Q: The target is a cell wall-binding protein from bacteria, and the binder is an 82-residue minibinder. What should a reader keep in mind about the results?

Target sequence: MIKDLPPLRQAYVDEVKGLEEVVLSLRASGATPEQVARTVSQMRRDIGVKYKDLTPPEKLEEIYARNMRVYQDKLGPTIEYLRAQGKSWEQIAESAIRSGGKDLGL
Starting binder sequence: SETAMERFMRRARRRIRRIIRNQRPLIRALARARLAAAGDADGDGDDEAVEEAMEEIVVESMLDMIDEGYGNLDDLDEEEAQ

The predicted pose of the binder on its target:
């Protein structure tokens, strides 16, 4: 059972969840695994930018501070980096529609 | 005076530069691979394009990292979390 979420958080979750239909549509249209992964990763990033712009600066700083503790000054999980680490295009697409790059071991 | 958003962006830009400085060979290799895959002029002959791609890669990485944090942060142990 999903807990009630603040409206902004719920909208973000709903948009990310919608990417699953995009993956299915792209595959049905004959897109390669690479095309699928690149497209949905970009769409996920666009969603993040939209909701970052809607997030109050105080909360954004809190998110950024926690991000700094986890990643420090290391490069995060770009598609190119994940491919160099041996992740499949399918793994990258799946990660983009659920939780970003966290599931890929970074 | 500087707004909260401007301060945030200034810190983010400083972090981008540190990430590039600390991992330049890796990031340059990724940038060259990106340009080669796009079918642009060879990456060997255009250092300006490589430097631009390096910054793009790092910015994309930071947006992805912030997005991951955003997706996890709003479930904090506040009074609702018990």
């Amino acid at each position: 059972m999903i807990k009630d979420l603040p409206p902004l958080r719920q909208a973000y979750v709903d948009e990310v969840k919608g990417l699953e239909e995009v993956v299915l549509s792209l595959r049905a249209s004959g897109a390669t695994p690479e095309q699928v992964a690149r497209t949905v990763s970009q769409m996920r990033r666009d969603i993040g930018v939209k909701y970052k712009d809607l997030t109050p600066p105080e909360k954004l700083e809190e998110i950024y501070a926690r991000n700094m503790r986890v990643y420090q000054d290391k490069l995060g999980p770009t598609i190119e980096y994940l491919r160099a680490q041996g992740k499949s295009w399918e793994q990258i697409a799946e990660s983009a529609i659920r939780s970003g790059g966290k599931d890929l071991g970074l | 005076s500087e707004t909260a958003m401007e301060r945030f962006m200034r810190r983010a830009r400083r972090r981008i530069r540190r990430i590039i400085r600390n991992q330049r060979p890796l990031i340059r290799a990724l940038a060259r691979a990106r340009l080669a895959a796009a079918g642009d002029a060879d990456g060997d002959g255009d250092d300006e394009a490589v430097e631009e791609a390096m910054e793009e890669i790092v910015v994309e990485s930071m947006l992805d990292m912030i997005d991951e944090g955003y997706g996890n942060l709003d479930d904090l142990d506040e009074e609702e979390a018990q």

A: Every structure and binding effect here is computed; the effects are plausible, but they remain predictions and not measurements. "The parent" means the best design so far, beginning with the starting sequence.

Q: Take Q23E first, in the binder's helix 1. How does it fare?

A: It comes out level with the parent, so the parent stays. Q23's side chain hydrogen-bonds to the backbone of the target's D73 and L75 and rests against K74. E23 keeps the L75 bond and the K74 contact but gives up the one to D73. Probably enough of the polar contact survives for the swap to be neutral.

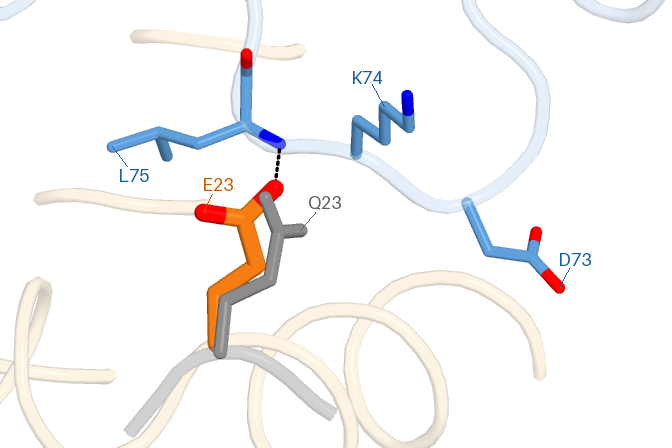
Close-up of Q23E, with the old side chain in gray, the new one in orange and the target's D73, K74 and L75 in blue. Here and below, any dashes link polar atoms that lie close in one sampled model; the discussion ignores those that don't recur across predictions.

Q: What about F8M/I19H, two mutations on helix 1?

A: This variant is expected to be a weaker binder, and the parent stays. In the parent, F8 lies against the target's L60 and Y64, while I19 covers D73, K74 and L75. The variant's placement is too uncertain to read new contacts from. Histidine is more polar than isoleucine, which may suit the I19 site less well, but the two mutations can't be told apart.

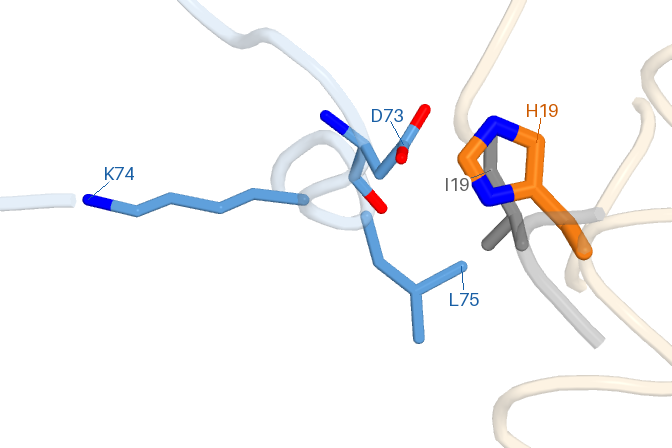
Close-up of I19H beside the target's D73, K74 and L75.

Q: Next is D64N, on helix 2. It removes a negative charge.

A: A large predicted gain, so D64N is carried forward in the new parent. D64 forms a salt bridge with the target's R45. N64 instead hydrogen-bonds to Y71 and touches L104. The binder also shifts: M5 reaches L60 and F8 reaches E61, but M65 loses its contacts with N67, Y71 and G76, and R34 ends up near R45, which has the same charge. A neutral amide seems to suit this spot, though the contacts alone don't account for so large an effect.

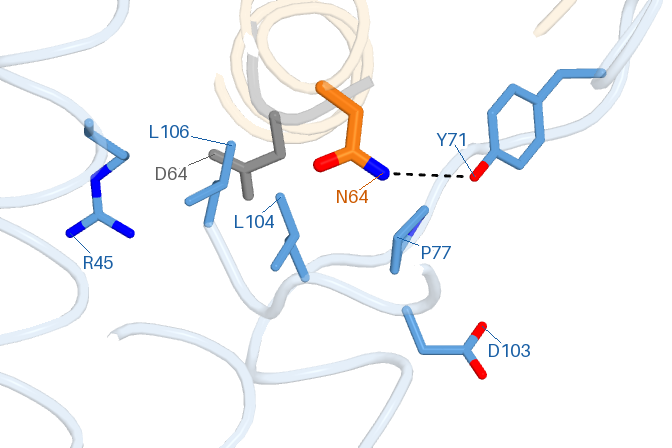
Close-up of D64N, with the target's R45, Y71, P77, D103, L104 and L106 nearby.

Q: And L63E/Y70W, with one mutation on helix 2 and one in the loop after it?

A: A large predicted loss; the parent stays. L63 lies against the target's R45 and V49, and E63 trades that for a salt bridge with R45. W70 keeps Y70's contacts with L8, R9, Y12, Y51 and T55, including the hydrogen bond to T55, and adds I63. Both sites look well occupied, so the local contacts don't explain the result. The binder does shift, and M5 loses L60 while the binder's V58 loses L75. Neither mutation can be blamed alone.

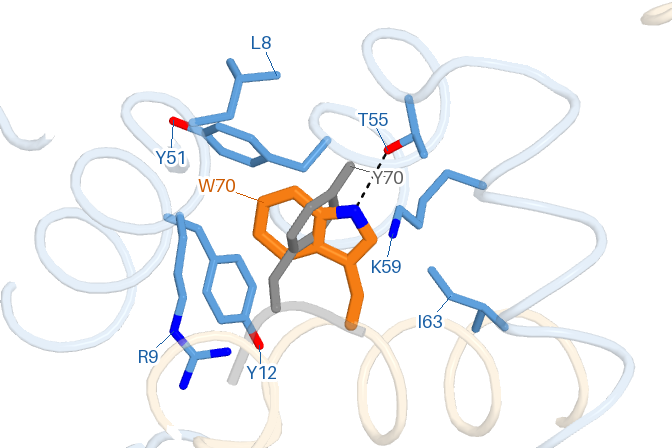
Close-up of Y70W among the target's L8, R9, Y12, Y51, T55, K59 and I63.

Q: How does R18K/L63H do, on helices 1 and 2?

A: Much worse by prediction, and the parent is kept. R18 pairs with the target's D73, and L63 sits against R45 and V49. No reliable placement emerges for the variant, so its contacts can't be compared. Lysine keeps arginine's positive charge, so lost charge is not an obvious culprit, and the cause stays open.

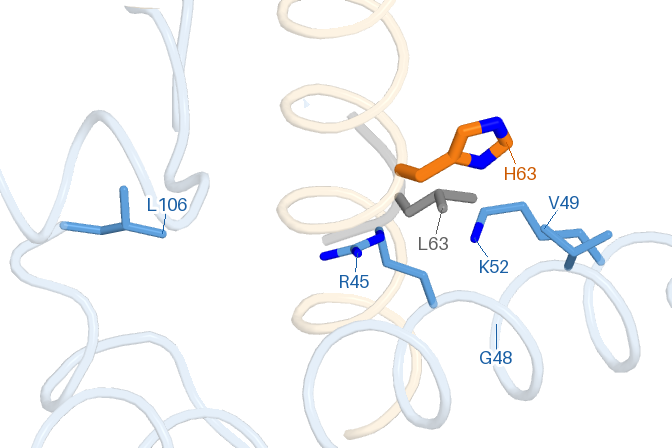
Close-up of L63H near the target's R45, G48, V49, K52 and L106.

Q: Then A37L/E68A, again one mutation on each of those helices?

A: This variant is expected to be a far weaker binder, so nothing changes in the parent. A37 makes only slight contact with the target's R38. E68 lies along N67, and its side chain hydrogen-bonds to that residue's backbone. The model of the variant is not dependable enough to show what replaces this. Alanine has no side chain that could make such a bond, which may contribute, but A37L could matter too.

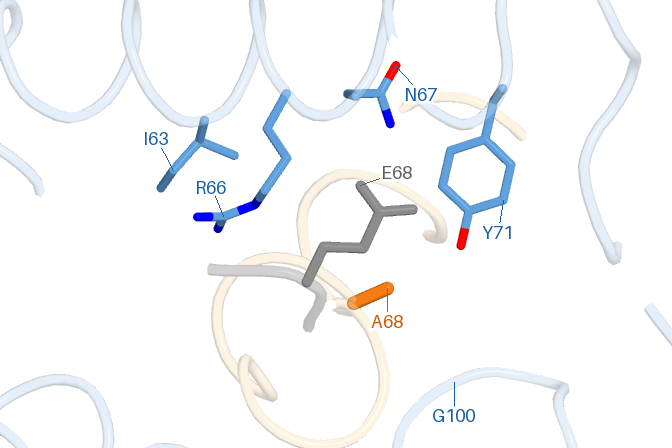
Close-up of E68A, with the target's I63, R66, N67, Y71 and G100.

Q: Position 68 comes up again in F8Y/E68R. What happens with arginine there and tyrosine at 8?

A: A predicted gain, and both mutations join the parent. F8 touches the target's L60, E61 and Y64; Y8 stays aromatic and lies against Y64 and M68. R68 leaves N67 for P77 and A96 and hydrogen-bonds to S95, despite sitting near R44, which is also positive. As the binder shifts, R7 pairs with E61 and L26 meets L75, while A4 and M5 lose contacts at P57 and L60. Arginine's long, polar side chain plausibly helps it reach S95, but the pair shares the credit.

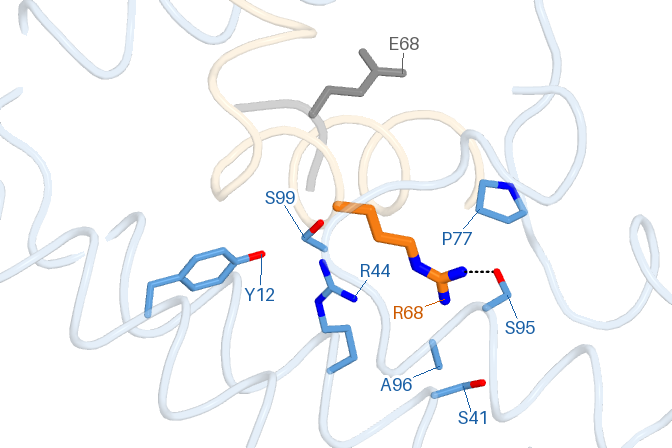
Close-up of E68R, the old binder laid onto the new pose, with the target's Y12, S41, R44, P77, S95, A96 and S99.

Q: Now Q23H/L63E, which brings back glutamate at 63 without the tryptophan at 70.

A: This is a predicted gain too, and both mutations are carried forward. H23 keeps the hydrogen bond that Q23 makes to the backbone of the target's D73. L63 has only a glancing contact with R45 in this parent, whereas E63 forms salt bridges with R45 and K52. Negative charge between two positive residues is a sensible match, though the trial doesn't isolate it. After a shift in pose, Y8 regains L60 and loses M68, and D67 pairs with R44 instead of K52 and hydrogen-bonds to Y12.

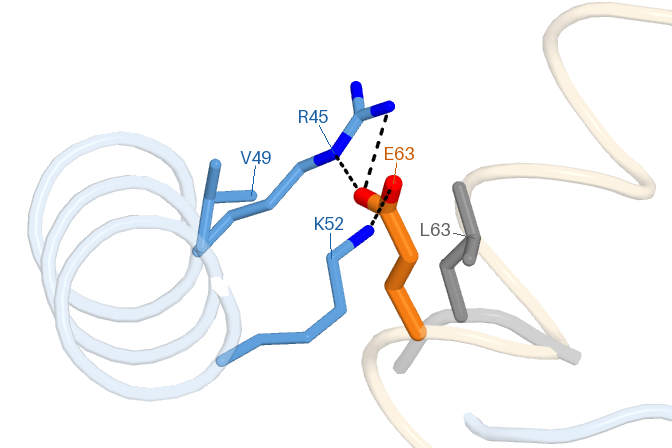
Close-up of L63E beside the target's R45, V49 and K52.

Q: What does R34N/D67E do? It neutralizes one residue on helix 1 and lengthens an acid on helix 2.

A: It brings a large predicted loss, and the parent stands. R34 lies against the target's E80 and forms a salt bridge with it. D67 contacts Y12, hydrogen-bonds to it and pairs with R44. The variant's pose can't be trusted, so its new contacts are unknown. Asparagine has no charge to offer E80, a likely cost, but the part played by D67E is unclear.

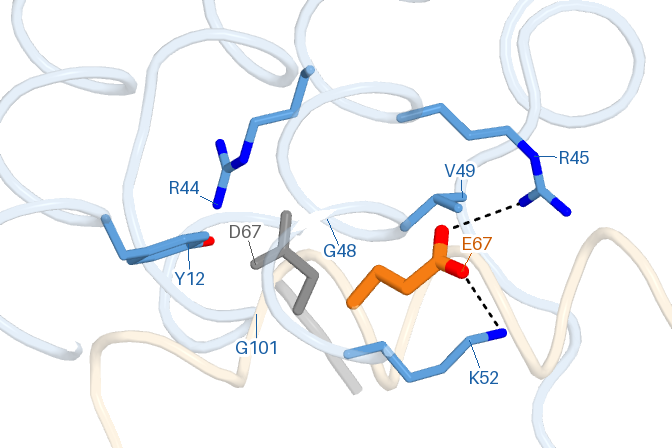
Close-up of D67E, with the target's Y12, R44, R45, G48, V49, K52 and G101.

Q: And R15M/L26W, both on helix 1?

A: Far weaker binding is predicted, so the parent is unchanged. R15 hydrogen-bonds to the target's N67 and to the backbone of Q72, and lies against M68. L26 rests on L75. Again the variant has no dependable placement. Methionine can't replace arginine's charge or its hydrogen bonds, which probably hurts, but tryptophan at 26 may share the blame.

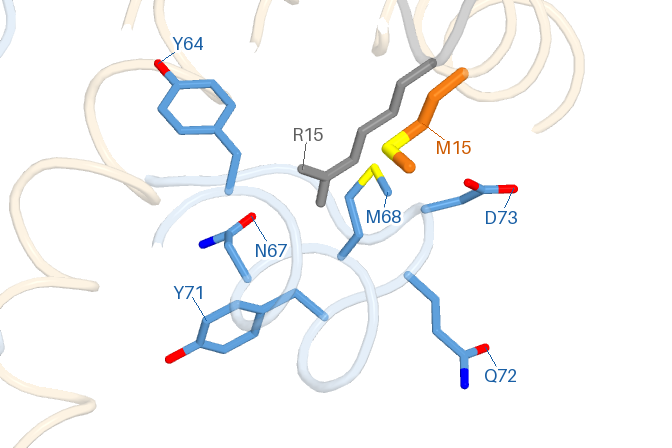
Close-up of R15M, the variant laid onto the earlier design's pose, with the target's Y64, N67, M68, Y71, Q72 and D73.

Q: R18K returns in R18K/E60D, where both mutations keep their charge. Does that help?

A: No: the prediction is a large loss, and the parent stays. K18 still touches the target's D73 and keeps its salt bridge. E60, however, pairs with R45 and touches T78, and D60 loses both, ending up near E80, another acid. The binder shifts, and Y8 loses L60 while L30 loses Y81. Aspartate's shorter side chain may be what costs the R45 pairing, though the two mutations aren't separated.

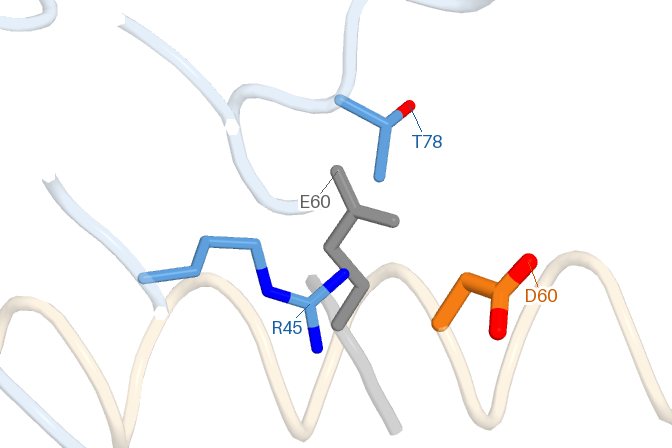
Close-up of E60D near the target's R45 and T78.

Q: Y70F stands alone, in the loop after helix 2. It only removes a hydroxyl.

A: It is expected to be a weaker binder, and the parent stays. Y70 touches the target's Y71 here. F70 touches Y12, G48, Y51, K52, L60 and I63 instead, which is more contact, not less. The contacts therefore don't explain the loss.

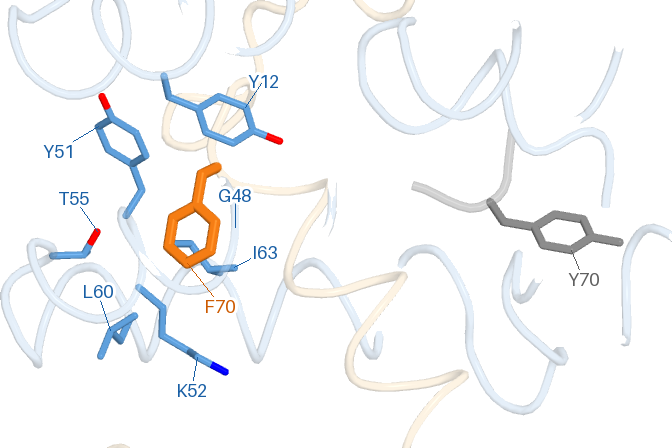
Close-up of Y70F, the old binder laid onto the new pose, with the target's Y12, G48, Y51, K52, T55, L60 and I63.

Q: What about N64W/D67E, both on helix 2?

A: A large predicted loss, with the parent kept. N64's side chain hydrogen-bonds to the backbone of the target's P77. W64 still lies against P77 and adds R45, but that bond is gone. E67 swaps D67's pairing with R44 for R45 and K52, and its backbone, not its side chain, now bonds to Y12. Elsewhere Y8 loses L60 and L30 loses Y81. A bulky, mostly nonpolar side chain may be a poor stand-in for the small amide at 64, but the mutations come as a pair.

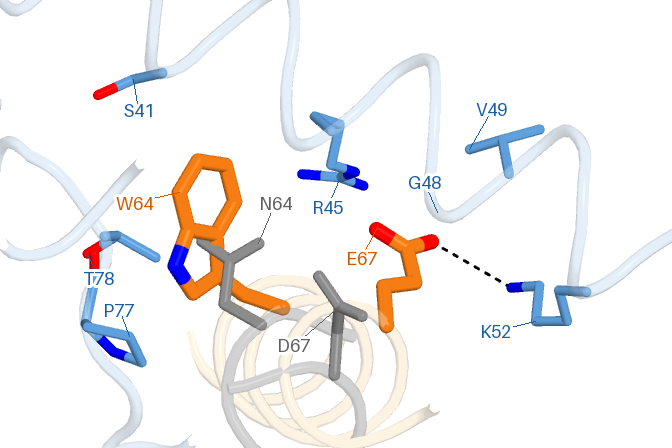
Close-up of N64W and D67E, with the target's S41, R45, G48, V49, K52, P77 and T78.

Q: And R34E/D75A, which reverses one charge on helix 1 and removes another on helix 3?

A: This variant is predicted to bind far more weakly, so the parent holds. R34's salt bridge with the target's E80 disappears, and E34 finds no lasting contact. D75 pairs with R9, while A75 merely grazes R66. With the shift in pose, R11 also loses its salt bridge with E61. Two acids facing each other should repel, a likely problem at 34, but losing D75 may count as well.

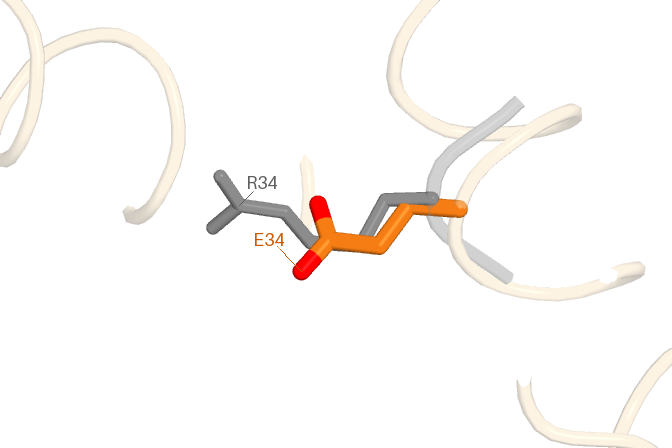
Close-up of R34E, the old binder laid onto the new pose, with no target residue close enough to be drawn.

Q: Then I66V, a small trim on helix 2?

A: A large predicted loss from this single mutation; the parent stays. I66 and V66 both touch the target's Y64 and N67, and L26 even gains Y81. Valine is smaller and may fill the space less well, but the listed contacts don't show why the effect is so large.

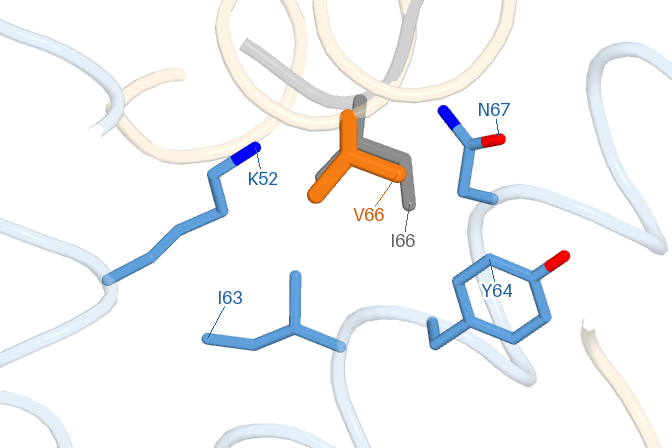
Close-up of I66V against the target's K52, I63, Y64 and N67.

Q: Finally for position 63, E63Q. Does the negative charge matter?

A: Apparently not much: the variant ranks about even with the parent, which is kept. E63's salt bridges with the target's R45 and K52 give way to a hydrogen bond from Q63's side chain to the backbone of R45. D67 also loses its salt bridge with R44 and its hydrogen bond to Y12, though its backbone now bonds to R44. Perhaps a polar side chain is enough at 63.

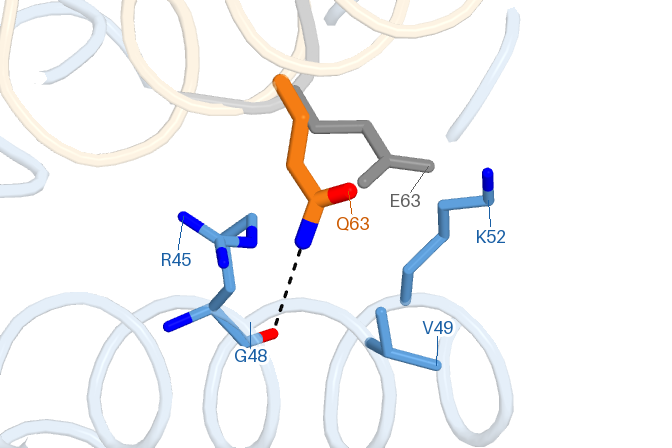
Close-up of E63Q, with the target's R45, G48, V49 and K52.

Q: Which design is best overall, then?

A: The parent that came out of Q23H/L63E. It differs from the start by F8Y, Q23H, L63E, D64N and E68R, and is predicted to be a far stronger binder than the starting design.

Best binder sequence: SETAMERYMRRARRRIRRIIRNHRPLIRALARARLAAAGDADGDGDDEAVEEAMEEIVVESMENMIDRGYGNLDDLDEEEAQ

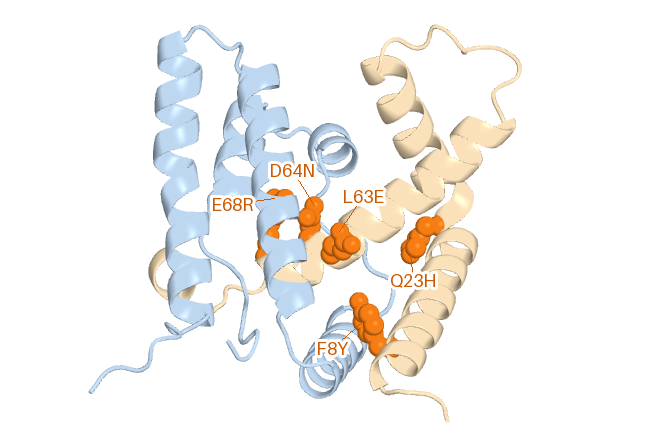
The whole final complex, with the target in pale blue, the binder in pale orange and the side chains that differ from the start as orange spheres.

Q: What does this target want from a binder?

A: On helix 1, the predictions favor arginines facing the target's acids: R11 for E61, R18 for D73 and R34 for E80. Both replacements of R34 lose, though always alongside another mutation. R15 is best kept for its hydrogen bonds near N67 and Q72. Position 8 favors an aromatic, with tyrosine in the best design, and I19 and L26 offer nonpolar contact around D73 and L75. Position 23 looks tolerant, provided it stays polar.

On helix 2, E60 answers R45, and its shorter cousin aspartate appears in a losing pair. Position 63 accepts glutamate or glutamine. Position 64 favors asparagine over aspartate, the clearest single gain. I66 should keep its full size, and D67 looks better than glutamate, which loses in both pairs that contain it. Arginine suits 68 in the best design, reaching P77 and A96. In the loop, Y70 should stay tyrosine, and on helix 3, D75 is worth keeping for R9.

What to avoid is removing or reversing the charges that face E80, trimming I66, or altering Y70 because a substitute seems to make more contacts. Where mutations were tested only in pairs, these lessons are leads, not settled rules.